The target is a copper chaperone from Acetobacteraceae, one of a class of small proteins that carry copper within the cell.

Its sequence is: MMRFTIENMNCGGCAKGVTATVKAADPSAEIEVQLDRKEITVSGGRTDSDALRGALQAAGWKAETAPA

The starting binder is an antibody Fv: VH: EVQLVESGGGLVQPGGSLRLSCAASGFTFSDSWMNWVRQAPGKGLEWVGEIRPKSVGGTTHYAESVKGRFTISRDDSKNSLYLQMNSLKTEDTAVYYCARDPPFSLGGISEEELKAPWGQGTTVTVSS VL: DIVMTQTPLSLSVTPGQPASISCKSSQSLSYPQGKDFLNWVLQKPGQSPQRLIYEASNRDSGVPDRFSGSGSGTDFTLKISRVEAEDVGVYYCMQTLEGLTFGQGTKLEIK

Predicted structure:
């Protein structure tokens, strides 16, 4: 299970965009969004944390790995 | 085929209640942002409210004009969206549509998952 | 709440001539990667609404290429290069950033 904070995820549409970015990078991943905390949890996928953070950042999301 | 079919409209007296249903097919309903939109006779389109996917908390949000009187719910196992309307007023008279807000057009999204169909609508008339 | 303002509210156009509809939002609809949460919807007489344009500039499947969307942020435009009789109806801009809210609509008629 991977966790990220995303500082510019501040709206319903943002959650759609983040979800789309994660699914594009790893179609097998399951994502949960905690919009009020600007956090996502990603599980069940094949992509490691650094690669997924890189994909999120490349898409313009200010994503950082979050502590457990 | 991607479809939305509304049902449950009818004639109801002011202060009454009515429950609308929307049957969905041809796309991943459980991942979809679903909305109710209405159109009063001779007027424009007006958003009623939304329900978000469970993956984003499953929360509901409403237009101020219906807040406290209307409740949106979903049953992902039946691909169904619902609108419970209580304390109905004459100004609630409208055609009610369910509408899907599809995901972004990023790579890997099938053509079916990008579609945003509207149903045919179901008519609610609130009058004495 | 996001307020969507359309101008004009009514257009009367000679067939074959262009038409242009402006839509302004009360706050930016822009998103990372240059996406905008803005759709254009057409409701033909007696019909349900149908989406024409999504993400400000993408034509939906089956929409003729005489329709084009442009703009970003708070200012958006729908253009019809050559209006045809089948284009009559009411055009709405619609934001999808927070809920769905609509402009007032622009009624397009053939004169």
């Amino acid at each position: 299970m991977m966790r990220f904070t995303i500082e510019n995820m501040n709206c319903g549409g943002c959650a759609k965009g983040v979800t789309a970015t994660v699914k594009a990078a790893d179609p097998s991943a399951e994502i949960e969004v905690q919009l009020d905390r600007k956090e996502i949890t990603v599980s069940g996928g094949r992509t490691d944390s650094d690669a997924l953070r890189g994909a999120l950042q490349a898409a313009g999301w200010k994503a950082e790995t979050a502590p457990a | 085929e991607v479809q939305l079919v509304e049902s449950g409209g009818g004639l109801v007296q002011p202060g009454g209640s009515l429950r609308l249903s929307c049957a969905a097919s041809g796309f991943t309903f459980s991942d979809s942002w679903m909305n109710w939109v209405r159109q009063a006779p001779g007027k424009g389109l007006e958003w009623v409210g939304e329900i978000r996917p469970k993956s984003v908390g499953g929360t509901t949000h409403y237009a101020e004009s219906v807040k406290g009187r209307f409740t949106i719910s979903r049953d992902d196992s039946k691909n169904s969206l619902y609108l419970q309307m209580n304390s109905l007023k004459t100004e609630d008279t409208a055609v009610y549509y369910c509408a899907r807000d599809p995901p972004f057009s990023l790579g890997g999204i099938s053509e079916e998952e990008l579609k945003a169909p509207w149903g045919q609508g179901t008519t609610v008339t609130v009058s004495s | 709440d996001i307020v969507m303002t359309q101008t004009p509210l009514s257009l009367s156009v000679t067939p074959g001539q262009p038409a242009s509809i402006s839509c302004k939002s009360s706050q930016s609809l822009s998103y990372p990667q240059g996406k905008d949460f803005l759709n254009w919807v057409l409701q033909k007489p007696g019909q349900s609404p149908q989406r024409l344009i999504y993400e400000a500039s993408n034509r939906d499947s089956g929409v003729p290429d005489r329709f084009s969307g442009s703009g970003s942020g708070t200012d958006f435009t729908l253009k019809i290069s050559r209006v045809e009789a089948e284009d009559v109806g009411v055009y709405y801009c619609m934001q999808t950033l927070e809920g769905l809210t609509f402009g007032q609509g622009t009624k397009l008629e053939i004169k």

The site centres on the helical stretch from Gly12 to Ala24, where small residues surround Lys16, and on the preceding loop bearing Cys11. It extends to the strand around Val33 and to the region from Ala58 to Trp61. Binder residues carry the prefix HC or LC, for the heavy or light chain, and unprefixed residues belong to the target. Numbering runs sequentially along each chain and follows no antibody scheme. All structures, and the effect of every change, are computed rather than measured. Each mutant is made from, and compared with, the best design so far, called the incumbent.

The first mutant combines LC Y31F and LC E98L. LC Tyr31 rests against Cys14 and Trp61, while LC Glu98 touches Cys11 and hydrogen-bonds to the Gly12 backbone. This variant is predicted to behave as a compromised binder. LC Phe31 keeps Trp61 but trades Cys14 for Gly17, and LC Leu98 only grazes Cys11 and Gly12. The lost hydrogen bond is a plausible cost, although either change could be responsible.

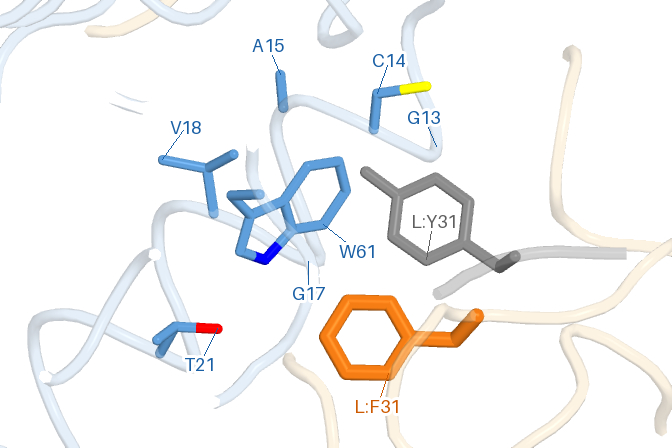
LC Y31F near Cys14, Gly17 and Trp61, with the old side chain in gray, the new one in orange and target residues in blue. The close-ups each come from a single predicted structure, whose polar contacts are dashed; the text follows the consensus of the predictions, so the two can differ.

HC W33Q is paired with HC S55V. HC Trp33 lies over Gly12, Ala15 and Lys16, and HC Ser55 forms a backbone-to-backbone hydrogen bond with Val33. The modelled outcome is a destabilized complex. HC Val55 preserves the backbone bond, whereas HC Gln33 makes no lasting contact, suggesting that glutamine cannot replace a broad ring on this helix surface. The two changes are not separated, however.

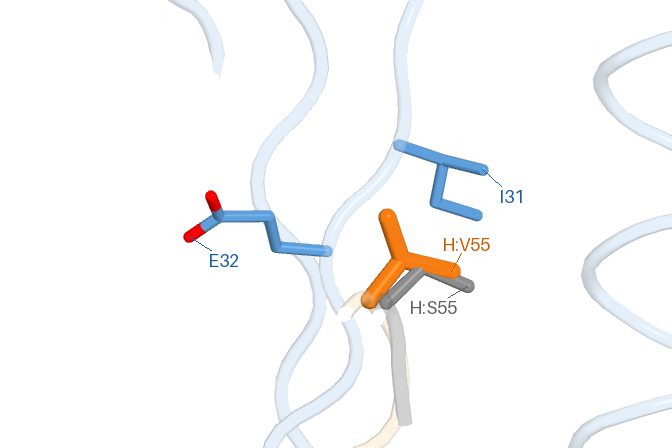
HC S55V beside Ile31 and Glu32 of the target.

HC V56M lengthens a side chain that sits against Val33. In summary, the prediction is a setback. HC Met56 reaches Ala15 as well as Val33, but HC Trp33 loses its own contact with Ala15. The longer chain may crowd a space that valine already fills adequately.

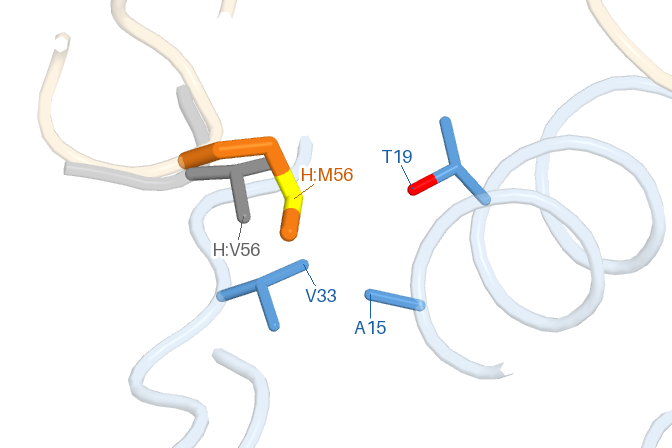
HC V56M among Ala15, Thr19 and Val33.

Consider HC F104I, which replaces a ring lying on Gly17 and Ala20. Relative to the incumbent, predicted affinity is neither raised nor lowered, and the change is not kept. HC Ile104 meets Lys16 instead, and the HC Pro102 backbone gains a hydrogen bond to that lysine. The new contacts perhaps offset the old.

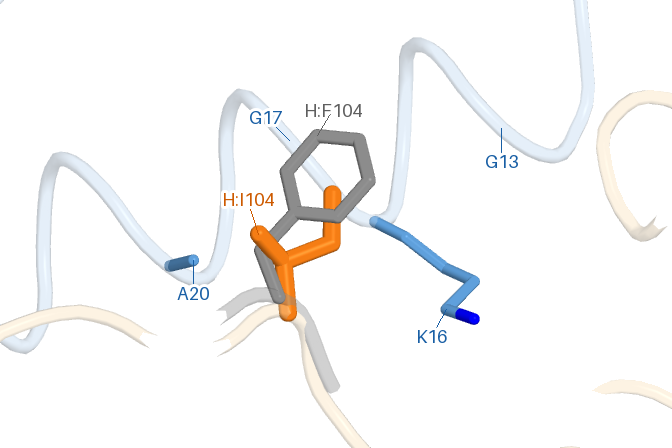
HC F104I facing Lys16, Gly17 and Ala20.

Another mutant joins HC G57E to LC P32K. HC Gly57 has no persistent contact, while LC Pro32 nestles against Gly60 and Trp61. This variant is predicted to be an improved binder and becomes the incumbent. HC Glu57 lies along Gln34 and hydrogen-bonds to the Leu35 backbone, despite the like charge of nearby Asp36. LC Lys32 merely brushes Ala59 and Gly60. The contacts point toward the glutamate, but this pair alone cannot assign the credit.

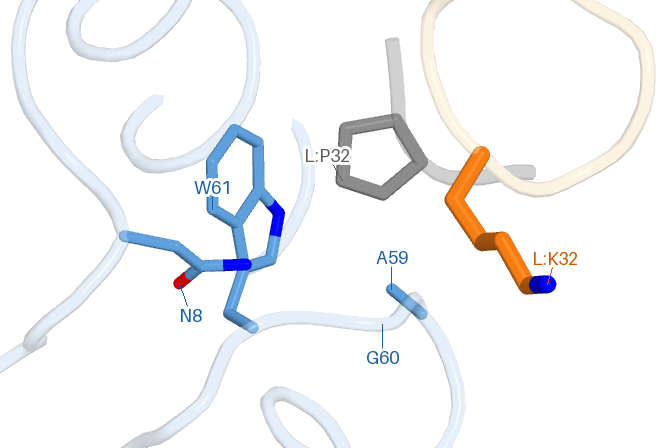
LC P32K next to Ala59, Gly60 and Trp61.

HC W33N removes the ring covering Gly12, Ala15 and Lys16. The computed outcome is a greatly destabilized complex. No reliable binding pose emerges, so new contacts cannot be described. Glycine and alanine leave a helix surface exposed, and a small polar residue probably cannot cover it as tryptophan does.

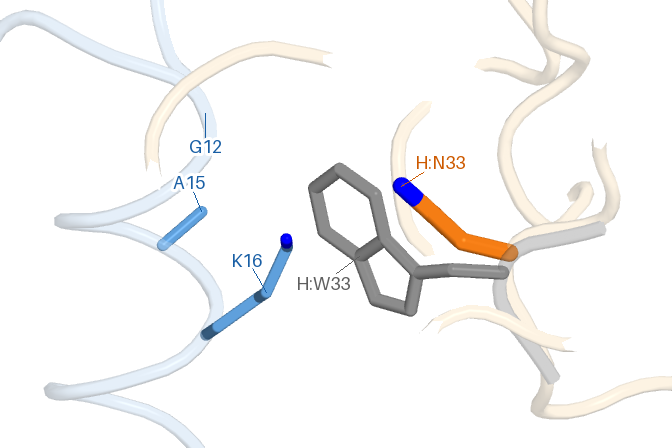
HC W33N, laid onto the earlier design's pose, with Gly12, Ala15 and Lys16.

HC R52Q alters an arginine that only skims Gly12 and Leu35. The prediction amounts to a large setback. HC Gln52 holds no stable contact, HC Trp33 no longer rests on Gly12, and LC Glu98 loses its hydrogen bond to the Gly12 backbone. The arginine may position these neighbours, which would make it more important than its own contacts imply.

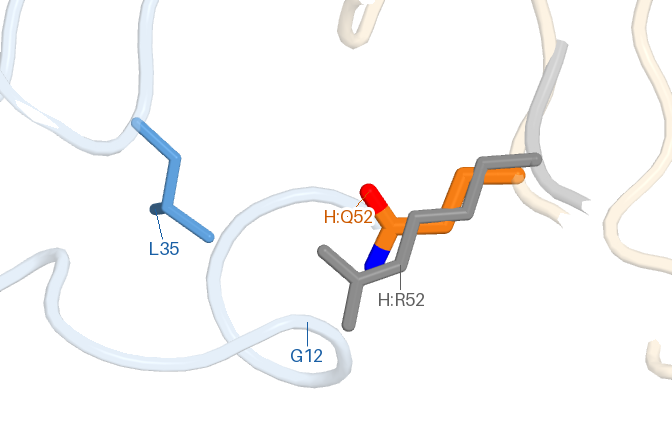
HC R52Q near Gly12 and Leu35.

Consider HC V56M together with HC E57S, where the valine touches Val33 and the glutamate engages Gln34 and the Leu35 backbone. Expected affinity is lowered relative to the incumbent. HC Met56 spans Ala15, Val33 and Leu35, but HC Ser57 disengages and LC Tyr31 loses a contact with Gly17. Methionine has already been unfavorable alone, so the serine's share is uncertain. Any relief of repulsion from Asp36 is evidently too small to rescue the pair.

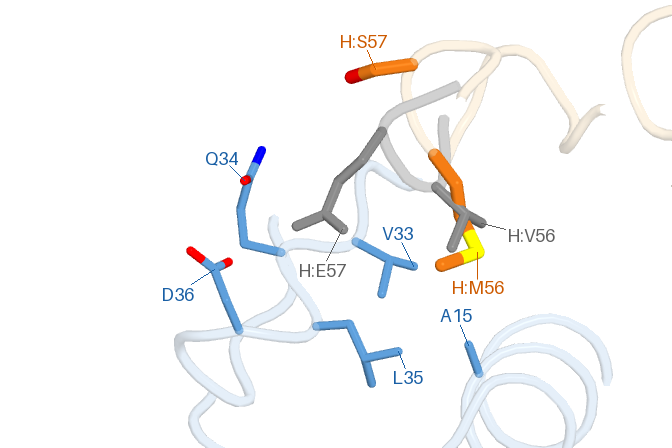
HC V56M and HC E57S with Ala15 and the stretch from Val33 to Asp36.

LC K32P restores proline in place of the lysine that brushes Ala59 and Gly60. The variant is modelled as an improved binder and takes over as incumbent. LC Pro32 again fits against Gly60 and Trp61, probably because a compact, rigid ring suits this surface better than a flexible charged chain. The design now differs from the start only by HC G57E, which isolates that change as the source of the earlier gain.

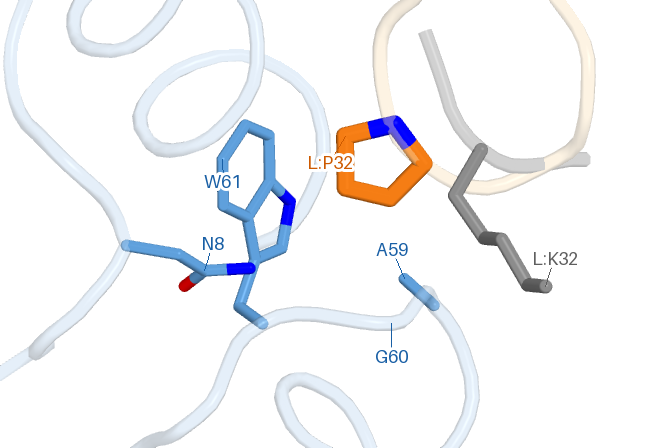
LC K32P alongside Ala59, Gly60 and Trp61.

LC E98D shortens the acid that touches Cys11 and bonds to the Gly12 backbone. The change is predicted to destabilize the complex. LC Asp98 keeps the charge but has no regular contact with the target, so reach appears to matter here, down to a single methylene group.

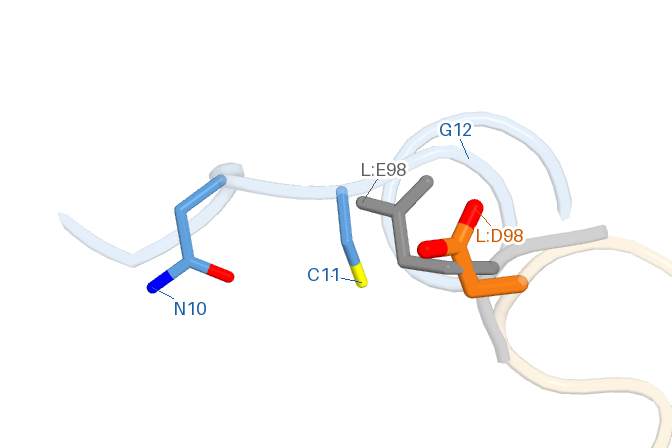
LC E98D near Asn10, Cys11 and Gly12.

HC F104I returns in combination with LC L97V. In the incumbent, HC Phe104 lies on Gly17, and LC Leu97 touches Cys11 while its backbone bonds to that of Gly13. The computed result is neutral, and the incumbent stays. HC Ile104 meets Lys16 and Ala20, LC Val97 retains the leucine's interactions, and LC Gln33 gains a hydrogen bond to Thr21. Both positions seem to tolerate these hydrophobic alternatives.

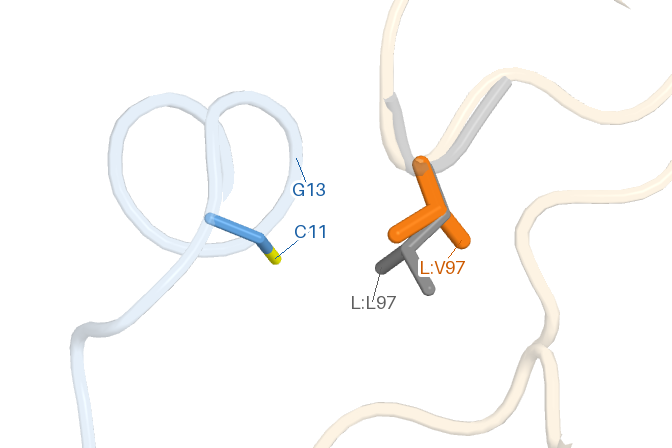
LC L97V beside Cys11 and Gly13.

Now take HC S55I with HC F104A, affecting the serine whose backbone bonds to Val33 and the ring over Gly17. Predicted affinity falls below the incumbent's. HC Ile55 keeps the backbone bond and HC Val56 gains Ala15, but HC Ala104 scarcely reaches Gly17 and Ala20. Lost hydrophobic bulk is a likely cause, though a penalty from the branched isoleucine cannot be excluded.

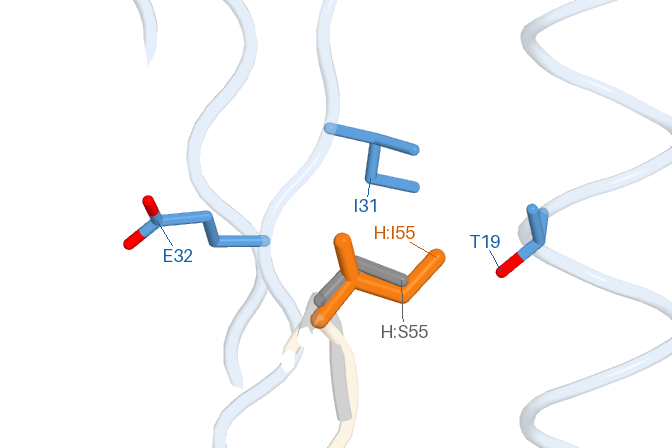
HC S55I with Thr19, Ile31 and Glu32.

HC V56F puts an aromatic ring in place of the valine against Val33. This variant is expected to behave as a compromised binder. HC Phe56 contacts Ala15 and Val33, while HC Trp33 loses Ala15, as it does with the lone methionine change. Excess bulk is again a reasonable inference.

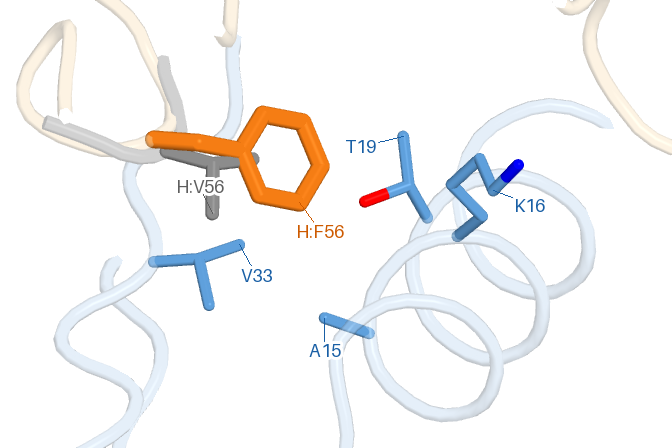
HC V56F among Ala15, Lys16, Thr19 and Val33.

LC K35F replaces a lysine that makes no sustained contact with the target. The predicted outcome is a stabilized complex, and the mutant becomes the incumbent. LC Phe35 settles against Gly17 and Trp61. Elsewhere, HC Val56 adds Ala15 and Leu35, and HC Phe104 adds Lys16. The ring probably covers nonpolar surface that lysine leaves unused, and it may help the whole Fv sit more closely.

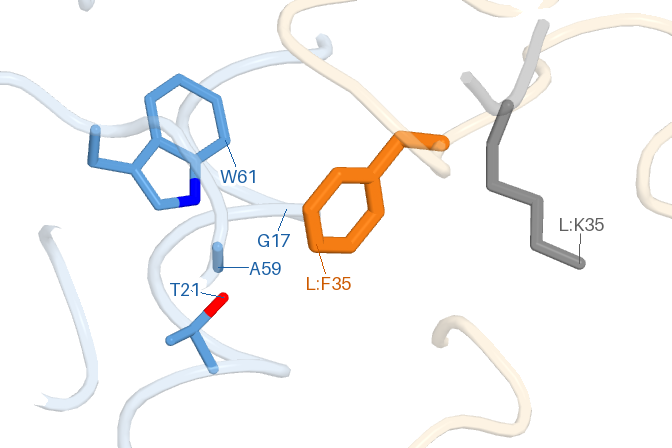
LC K35F near Gly17, Thr21, Ala59 and Trp61.

HC V56K introduces a charge where valine now contacts Ala15, Val33 and Leu35. Overall, the prediction is a setback. HC Lys56 keeps Val33 and reaches Thr19, but leaves Ala15 and Leu35. A long, charged side chain seems poorly matched to this small hydrophobic patch.

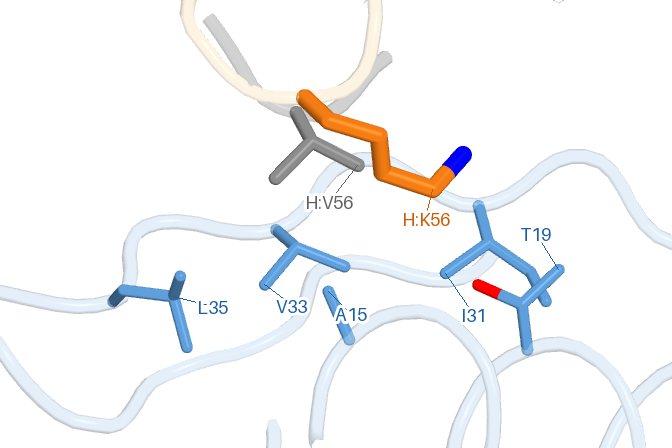
HC V56K with Ala15, Thr19, Val33 and Leu35.

Consider LC F35N with LC F37T. LC Phe35 rests on Gly17 and Trp61, and LC Phe37 on Gly13. Modelled affinity is sharply lowered. Neither polar replacement stays in contact, HC Val56 loses Ala15 and Leu35, and LC Tyr31 loses a hydrogen bond to the Asn8 backbone, although the HC Pro102 backbone gains one to Lys16. Aromatic cover of this glycine-rich face appears important, but the cost cannot be divided between the rings.

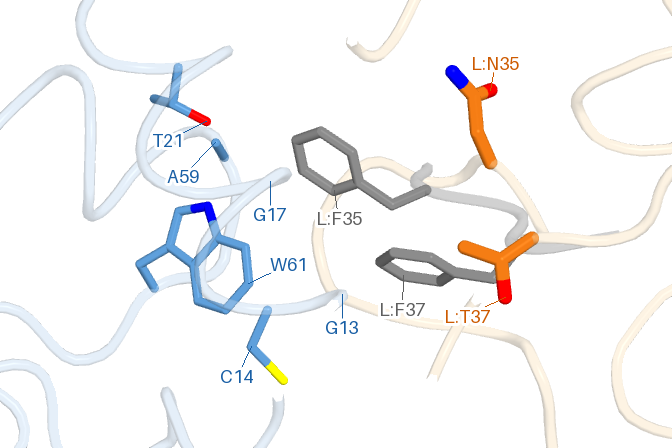
LC F35N and LC F37T facing Gly13, Gly17 and Trp61.

HC V56Y accompanies LC T96Q. The valine touches Ala15, Val33 and Leu35, and the threonine's backbone hydrogen-bonds to Lys16. This variant is predicted to be a weaker binder. HC Tyr56 bonds to Thr19 but gives up Leu35, and HC Trp33 loses Ala15. LC Gln96 only grazes Gly13 and Lys16, while the HC Pro102 backbone picks up a bond to Lys16. The new hydrogen bonds apparently fail to repay the losses, to which either change may contribute.

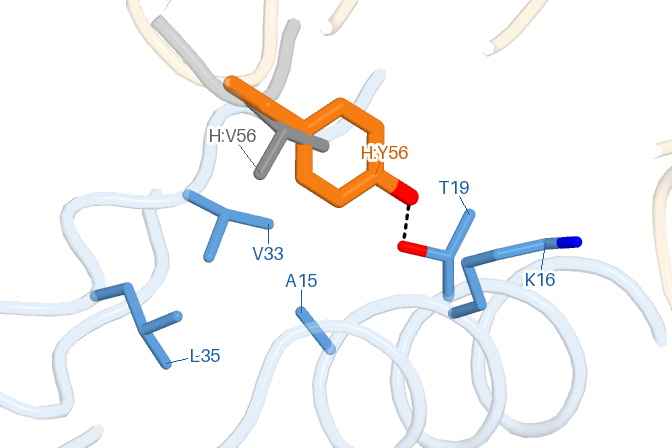
HC V56Y near Ala15, Thr19, Val33 and Leu35.

HC V56I and HC G107L enlarge, respectively, the valine on Ala15, Val33 and Leu35 and a glycine in faint contact with Ala24. Together they are computed to destabilize the complex. HC Ile56 keeps Ala15 and Val33 but not Leu35, and HC Leu107 finds no steady partner. Lys16 exchanges its bond with the LC Thr96 backbone for one with that of HC Pro102. Even isoleucine may be too large, or the loop may need glycine's flexibility; the contacts do not decide.

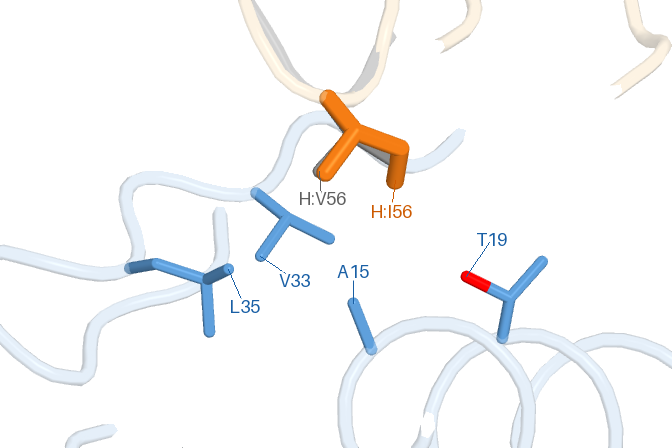
HC V56I beside Ala15, Thr19, Val33 and Leu35.

The best design overall carries HC G57E and LC K35F. It is predicted to bind far better than the starting Fv, and its interface is modelled with confidence.

Its sequence is: VH: EVQLVESGGGLVQPGGSLRLSCAASGFTFSDSWMNWVRQAPGKGLEWVGEIRPKSVEGTTHYAESVKGRFTISRDDSKNSLYLQMNSLKTEDTAVYYCARDPPFSLGGISEEELKAPWGQGTTVTVSS VL: DIVMTQTPLSLSVTPGQPASISCKSSQSLSYPQGFDFLNWVLQKPGQSPQRLIYEASNRDSGVPDRFSGSGSGTDFTLKISRVEAEDVGVYYCMQTLEGLTFGQGTKLEIK

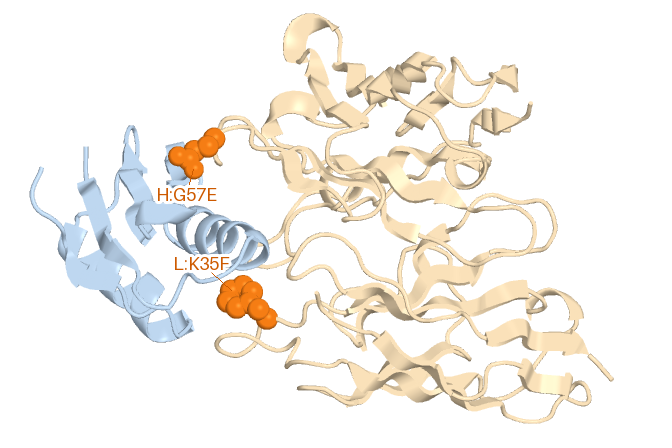
The whole final complex, with the target in pale blue, the binder in pale orange, and HC Glu57 and LC Phe35 as orange spheres.

Against this target, the predictions favor broad aromatic side chains over the glycine-rich helix: HC Trp33 on Gly12, Ala15 and Lys16, LC Phe37 on Gly13, and LC Phe35 across Gly17 and Trp61. HC position 104 accepts either phenylalanine or isoleucine, and LC position 97 appears to accept leucine or valine. Compact residues are preferred on the flanks, with LC Pro32 against Gly60 and Trp61, and HC Val56 on the patch formed by Ala15, Val33 and Leu35.

Among polar residues, the predictions favor side chains with reach: HC Glu57 along Gln34, LC Glu98 at the Gly12 backbone, and HC Arg52 as a probable support for its neighbours. The best design also retains a salt bridge from HC Asp101 to Lys16, which no mutant tests, and hydrogen bonds from the backbones of HC Ser55, LC Thr96 and LC Leu97. The changes to avoid, on these predictions, are replacing interface rings with small polar residues, shortening LC Glu98, giving up HC Arg52, and placing anything larger than valine at HC position 56, even where it offers an additional contact.